# Editing an antibody Fv against Mu-like prophage protein gp16

The surface covered by the binder was a mostly helical face of Mu-like prophage protein gp16 from Vibrionales. It mixed hydrophobic side chains with many acidic ones and included a short glycine-histidine-phenylalanine loop.

Target sequence: MTLQRHTYYGLIHHGIKTLLMDRIGHFTEREYHEYLDLTTGKSTCFAMSEQELENTLDSLKSEGYLEDIKKLIPRYQTTSMQ

Starting Fv: VH: EVQLVQSGAEVKKPGSSVKVSCKASGGTFKIDGISWVRQAPGQGLEWMGGILPIFDTPNYAQKFQGRVTITADESTSTAYMELSSLRSEDTAVYYCAREPSKLYGGDDNRYSWGQGTLVTVSS VL: NFMLTQPHSVSESPGKTVTISCTRSSGSIWSPLVYWYQQRPGSAPTTVIYRNYGRDSGVPDRFSGSIDSSSNSASLTISGLKTEDEADYYCQSTDQHQYVKVFGGGTKLTVL

Backbone model:
Amino acid sequence: MTLQRHTYYGLIHHGIKTLLMDRIGHFTEREYHEYLDLTTGKSTCFAMSEQELENTLDSLKSEGYLEDIKKLIPRYQTTSMQ
Amino acid sequence: EVQLVQSGAEVKKPGSSVKVSCKASGGTFKIDGISWVRQAPGQGLEWMGGILPIFDTPNYAQKFQGRVTITADESTSTAYMELSSLRSEDTAVYYCAREPSKLYGGDDNRYSWGQGTLVTVSS
Amino acid sequence: NFMLTQPHSVSESPGKTVTISCTRSSGSIWSPLVYWYQQRPGSAPTTVIYRNYGRDSGVPDRFSGSIDSSSNSASLTISGLKTEDEADYYCQSTDQHQYVKVFGGGTKLTVL
């Protein structure tokens, strides 16, 4: 993982919110958790592996569900980088 | 491939209601987005509302709030749109459309439209 | 609410390229995603482009979608025009603040 776990949580939450808004124009936290469970087998990002977090985020990004916040994402920072 | 088959054409009187069905074959019905779109004669497309069947919580365009009810039955893979208090300006072809997600769904990612249901409202 | 403005009609000869614009009146064209639909006379619409750039299954690669942030618009480009491309084309996006999907007014493409 190149991002902190809680950063993945925020990005995945936003991506799925955008997906649900795109599909039905509606979003609730219950719907978020239920959709995450149906699609990843985990109802919260806390329960997901690093690989599951990366795969989910990459899929949301590749399908365009993160486009609206790309310029708002804090500059990338990891403990392994200068 | 997902196919959407809608119920047949209807002729209705002002003040009555119509319920149009949309049966999906194939796909991952409960996590697909189902939208309802209408088209009056000679006019463009107008979104009425949508549902994600697993949630049983539809969303409606403000113009139709209070008159439209959208539901889904997972056991039959069928979505429904009911429009009440019909007026002559509700004469239109009513379409259902499926919005799949490749991210989490099955292997079918085709966006599908039903064949349309003509609803004619006249005295 | 915002509007999606399309030219009323466009025409071009077979084999040529046409571009249909879709301009968003307020808010960013990037937010949310843009879809393109084709409707031949007497037929149900079909989806040609999903989420700005994706071609739906079975759509020829001569159809492409694009986004231009500077003009706040999306475009559908059809190269190698064929007579079967003659149809009405609609763009669609979503108003995230009003919880409504919005269609453009439609563009009639004539292939001469």

All structures and binding effects here were computed, and none was measured. Numbering runs sequentially along each chain, without an antibody scheme. Binder residues are marked heavy-chain or light-chain.

## Trial 1

In the variant combining heavy-chain G33F and F55Y with light-chain T94G, the predicted interaction was weakened relative to the starting Fv. Neither design could be placed reliably on the target, so contacts offered no explanation.

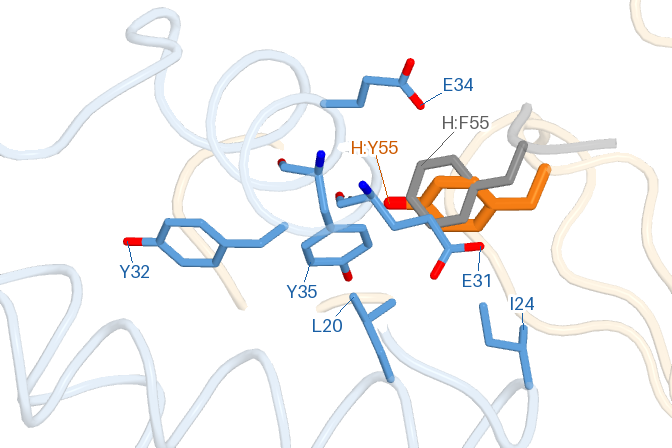
Heavy-chain F55Y, with the old side chain gray, the new one orange and target residues, including Glu31, Glu34 and Tyr35, blue. Throughout, dashed lines are the polar contacts of just the one model drawn; the text counts only contacts that most of the models share.

## Trial 2

Predicted affinity after heavy-chain E99M and Y104P: about unchanged. These CDR-H3 edits removed a charge and an aromatic ring, but the binding mode remained uncertain. The starting Fv stayed the current lead.

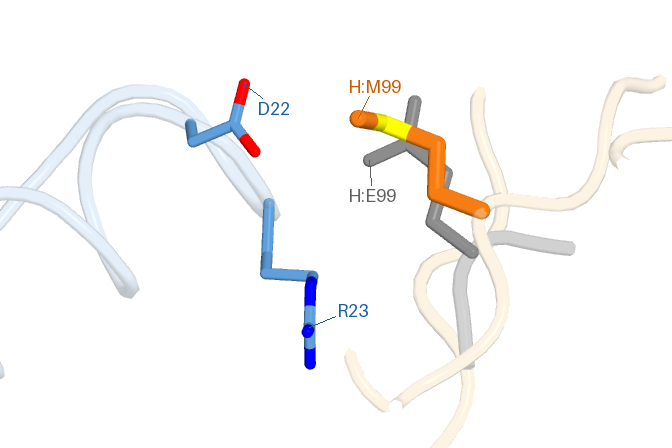
Heavy-chain E99M beside target Asp22 and Arg23.

## Trial 3

Light-chain L33H left the Fv a weaker predicted binder. With no dependable placement before or after, the effect of this CDR-L1 histidine could not be traced, and it was dropped.

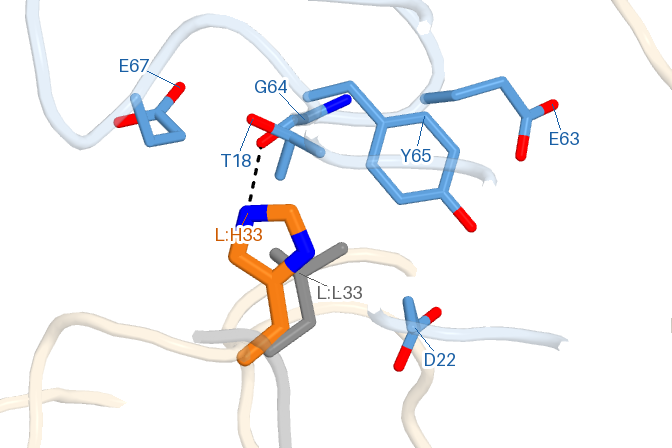
Light-chain L33H near target Asp22, Gly64 and Tyr65.

## Trial 4

With heavy-chain I31F and F55L plus light-chain Y99Q, modelled binding got far better. A well-defined complex appeared. Heavy-chain Phe31 in CDR-H1 rested on target Thr39, and heavy-chain Leu55 in CDR-H2 lay against target Glu31, Glu34 and Tyr35. Light-chain Gln99 in CDR-L3 met target His26 and hydrogen-bonded to the backbone of target Phe27.

Leucine may have fitted the helix better than a rigid ring, while glutamine offered an amide to the loop backbone. No edit could be credited alone, and all three entered the current lead.

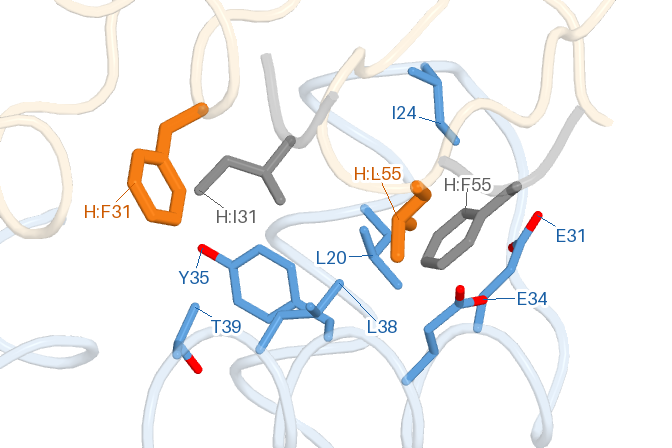
Heavy-chain F55L and I31F with target Glu31, Glu34, Tyr35 and Thr39.

## Trial 5

In the variant carrying heavy-chain L52V and L103I with light-chain Q99R, the computed interaction was greatly weakened. Previously, heavy-chain Leu52 had touched target Tyr35, heavy-chain Leu103 had met target Ser59 and Glu63, and light-chain Gln99 had held the target loop. The variant had no reliable placement. Beta-branched side chains may have fitted poorly, or arginine may have disrupted the loop contact.

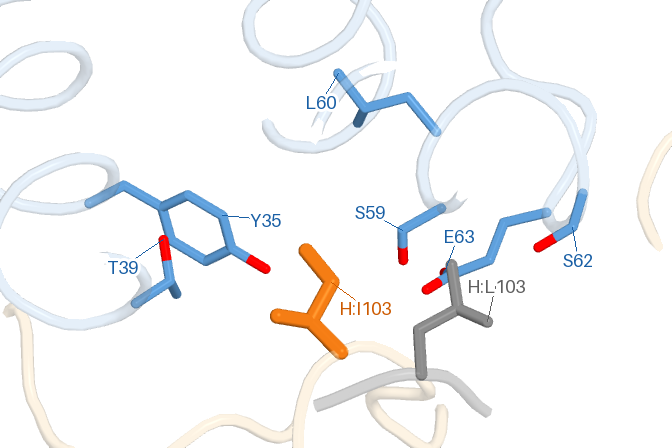
Heavy-chain L103I among target Ser59, Leu60 and Glu63.

## Trial 6

Expected affinity after heavy-chain N59D and light-chain R51S: sharply reduced. Heavy-chain Asn59 had hydrogen-bonded to the backbone of target Ile24. Light-chain Arg51 in CDR-L2 had contacted target Asp22, Tyr65 and the Glu63 backbone. The complex became uncertain, plausibly because the pair removed hydrogen-bond donors and made the Fv more negative against an acidic surface.

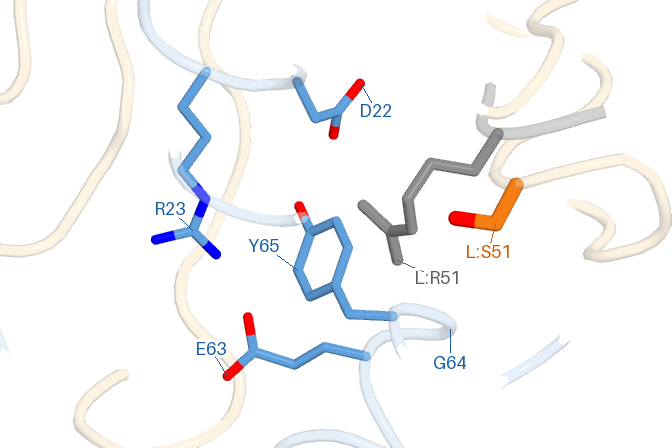
Light-chain R51S with target Asp22, Glu63 and Tyr65.

## Trial 7

Heavy-chain G33L with light-chain L33S and Y35I left a much weaker predicted binder. Heavy-chain Gly33 had grazed target Arg23, light-chain Leu33 had covered target Tyr65, and light-chain Tyr35 had hydrogen-bonded to target Asp22. No trustworthy arrangement remained. Crowding at the former glycine, reduced packing and loss of the tyrosine hydroxyl were all possible causes.

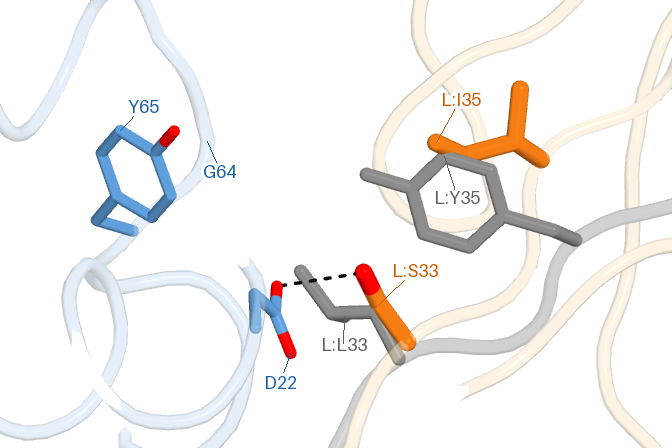
Light-chain L33S and Y35I beside target Asp22, Gly64 and Tyr65.

## Trial 8

With heavy-chain E99P and light-chain S31R, predicted binding stayed about where it was. The proline removed a negative charge near target Asp22, and the arginine turned a glancing contact with target Asp68 into a salt bridge. Light-chain Lys101 also paired with target Asp22, while heavy-chain Ser101 switched its hydrogen bond from target Glu63 to Arg23. The contacts did not explain why better charge pairing brought no gain, and neither edit was kept.

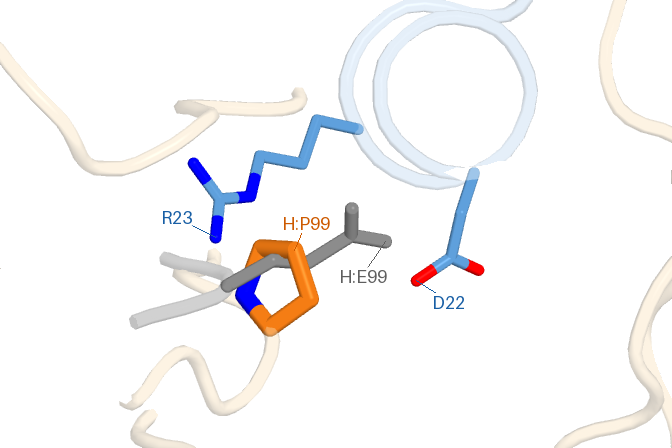
Heavy-chain E99P near target Asp22 and Arg23.

## Trial 9

In the light-chain L33H variant, now built on the trial 4 design, the modelled interaction was preserved. Histidine retained leucine's contact with target Tyr65 and added a hydrogen bond to target Asp22. Heavy-chain Ser101 lost its bond to target Glu63, perhaps offsetting that gain. The current lead stood.

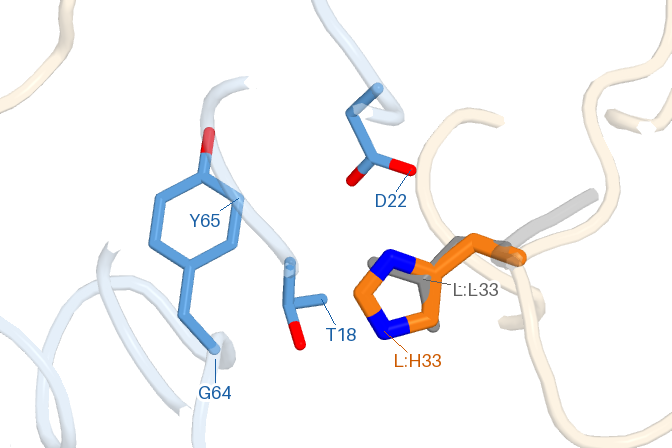
Light-chain L33H with target Thr18, Asp22 and Tyr65.

## Trial 10

Predicted affinity after light-chain T94A: improved. Threonine at this CDR-L3 position had touched target Gly25, whereas alanine sat against target Met21. Light-chain Pro32 also reached that methionine, light-chain Gln96 met target Lys17, and light-chain Val100 formed a backbone-to-backbone hydrogen bond with target Gly25.

The smaller side chain probably let the light chain settle closer, although heavy-chain Phe31 lost contact with target Thr39. The edit joined the current lead.

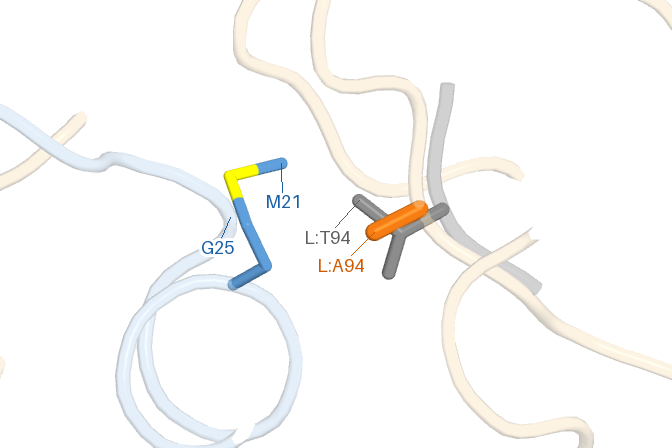
Light-chain T94A beside target Met21 and Gly25.

## Trial 11

Heavy-chain Y104V with light-chain W30G and K101P left a far weaker binder in the prediction. Heavy-chain Tyr104 had leaned on target Thr39, and light-chain Trp30 had brushed target Asp68. Light-chain Lys101 had lain along target Ile24 and Gly25 and bonded to the Asp22 backbone. Losing two aromatic side chains and a long donor could account for the variant's poorly defined placement.

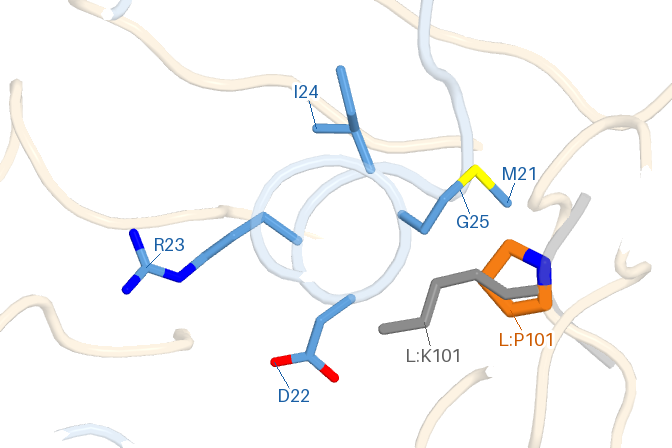
Light-chain K101P, laid onto the earlier design's pose, near target Asp22, Ile24 and Gly25.

## Trial 12

With heavy-chain E99D, computed binding stayed roughly level. The shorter side chain gave up packing against target Asp22 and Arg23 but kept its negative charge near the former. That packing seemed to matter little here, and the edit was not retained.

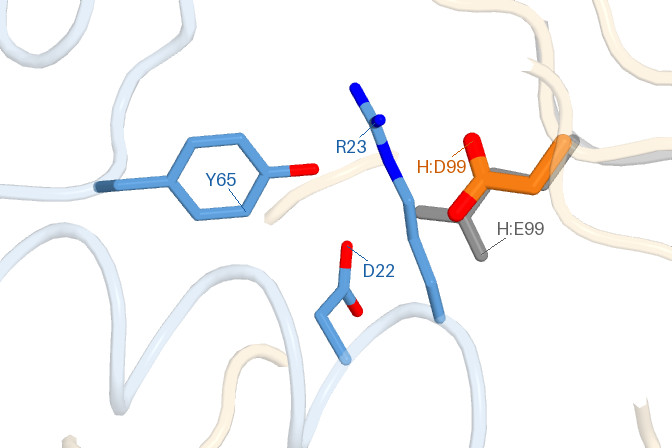
Heavy-chain E99D with target Asp22, Arg23 and Tyr65.

## Trial 13

In the heavy-chain L52I and K102L variant, the predicted interaction was weakened. Heavy-chain Ile52 touched target Arg23 and Ile24 in place of Tyr35. Heavy-chain Leu102 still met target Glu63, but without lysine's complementary charge. Either change may have outweighed the packing gained elsewhere, and both were dropped.

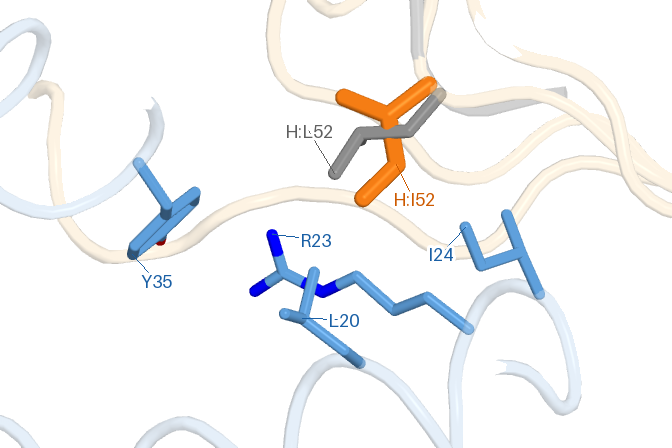
Heavy-chain L52I among target Arg23, Ile24 and Tyr35.

## Trial 14

Modelled affinity after heavy-chain S101F and light-chain L33H: improved. Heavy-chain Ser101 had only skimmed target Arg23 and Glu63, whereas phenylalanine packed against target Thr39. Light-chain Leu33 had touched target Thr18 and Tyr65; histidine kept the latter contact and hydrogen-bonded to target Asp22 and the Gly64 backbone. Heavy-chain Phe31 regained target Thr39, and backbone bonding to target Arg23 passed from it to heavy-chain Glu99 and Pro100.

Since L33H alone had not helped earlier designs, the gain may have come from the phenylalanine or from histidine's altered surroundings. Both edits entered the current lead.

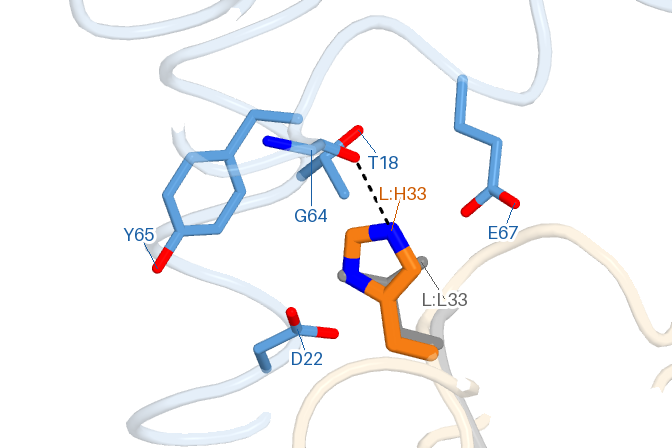
Light-chain L33H beside target Asp22, Gly64 and Tyr65.

## Trial 15

Heavy-chain L55M and N59Y left the Fv a much weaker predicted binder. Methionine extended leucine's contact with target Glu34 to Glu31 and Tyr35. Tyrosine bonded to target Glu31 but gave up asparagine's hydrogen bonds to the target backbone at Ile24 and Gly25. Heavy-chain Leu103 also lost target Leu19 and Glu63. The new contacts apparently could not replace these anchors.

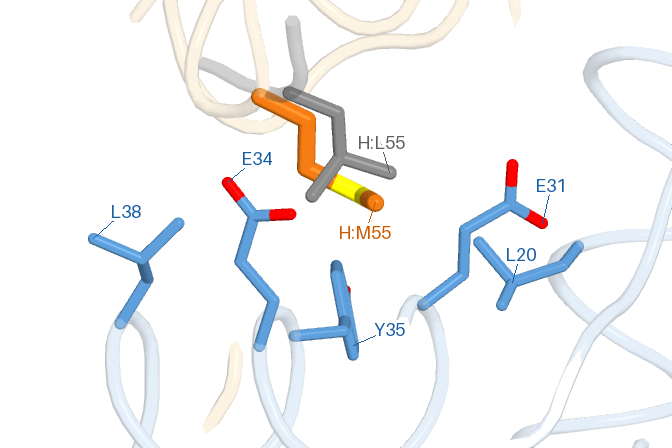
Heavy-chain L55M near target Glu31, Glu34 and Tyr35.

## Trial 16

With heavy-chain T57S and E99D plus light-chain P32Q, predicted binding got far worse. Serine turned a marginal contact into a hydrogen bond with target Glu31, aspartate traded a backbone bond to target Arg23 for a salt bridge, and glutamine kept proline's contact with target Met21.

However, heavy-chain Leu103 lost target Glu63 and Tyr65, and light-chain Ser31 lost target Asp68. E99D alone had been neutral earlier, so loosening CDR-L1 by removing its proline was one plausible cause.

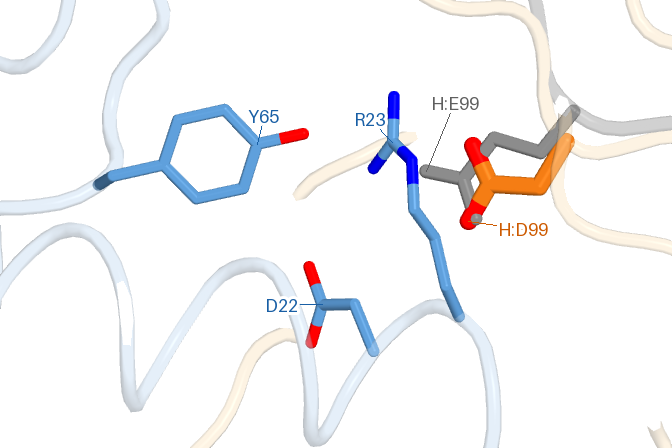
Heavy-chain E99D beside target Asp22, Arg23 and Tyr65.

## Trial 17

In the variant combining heavy-chain K102L with light-chain P32Q and Q96T, the computed interaction was greatly weakened. Heavy-chain Leu102 still touched target Glu63 and both light-chain positions still met target Met21, but threonine lacked glutamine's reach to target Lys17. Heavy-chain Leu103 lost target Leu19 and Glu63. K102L and P32Q had each appeared in another setback, though neither was tested alone. The current lead stood.

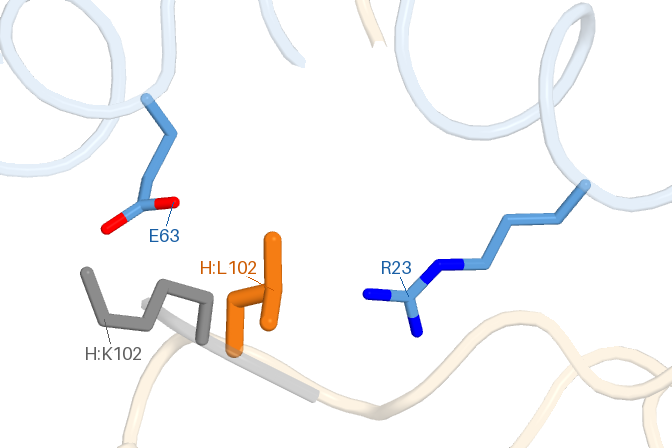
Heavy-chain K102L with target Arg23 and Glu63.

## What the predictions favored

The best design came from trial 14 and was predicted to bind far better than the start. It carried heavy-chain I31F, F55L and S101F with light-chain L33H, T94A and Y99Q.

Final Fv: VH: EVQLVQSGAEVKKPGSSVKVSCKASGGTFKFDGISWVRQAPGQGLEWMGGILPILDTPNYAQKFQGRVTITADESTSTAYMELSSLRSEDTAVYYCAREPFKLYGGDDNRYSWGQGTLVTVSS VL: NFMLTQPHSVSESPGKTVTISCTRSSGSIWSPHVYWYQQRPGSAPTTVIYRNYGRDSGVPDRFSGSIDSSSNSASLTISGLKTEDEADYYCQSADQHQQVKVFGGGTKLTVL

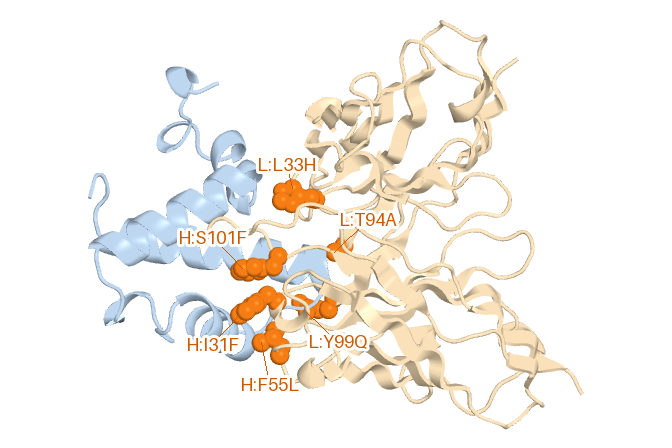
The final complex, with the target pale blue, the binder pale orange and side chains differing from the start as orange spheres.

Against the helices, the predictions favored hydrophobic side chains: heavy-chain Phe31, Phe101 and Tyr104 around target Thr39, heavy-chain Leu52 and Leu55 by target Tyr35 and Glu34, and heavy-chain Leu103 among target Leu19, Leu60, Glu63 and Tyr65. Near target Met21, they favored the small light-chain Ala94.

Along the target backbone from Asp22 to Phe27, they favored hydrogen-bond donors, namely heavy-chain Asn59 and light-chain Gln99 and Lys101. Around target Asp22 and Glu63, they favored polar rings and positive charge, supplied by light-chain His33, Tyr35 and Arg51 and heavy-chain Lys102. Heavy-chain Glu99 tolerated substitution.

The predictions disfavored combinations that removed these donors, replaced light-chain Pro32, enlarged heavy-chain Gly33 or pulled heavy-chain Leu103 from its contacts, even when new bonds formed elsewhere. Most of this evidence came from grouped edits, so individual preferences remained inferences.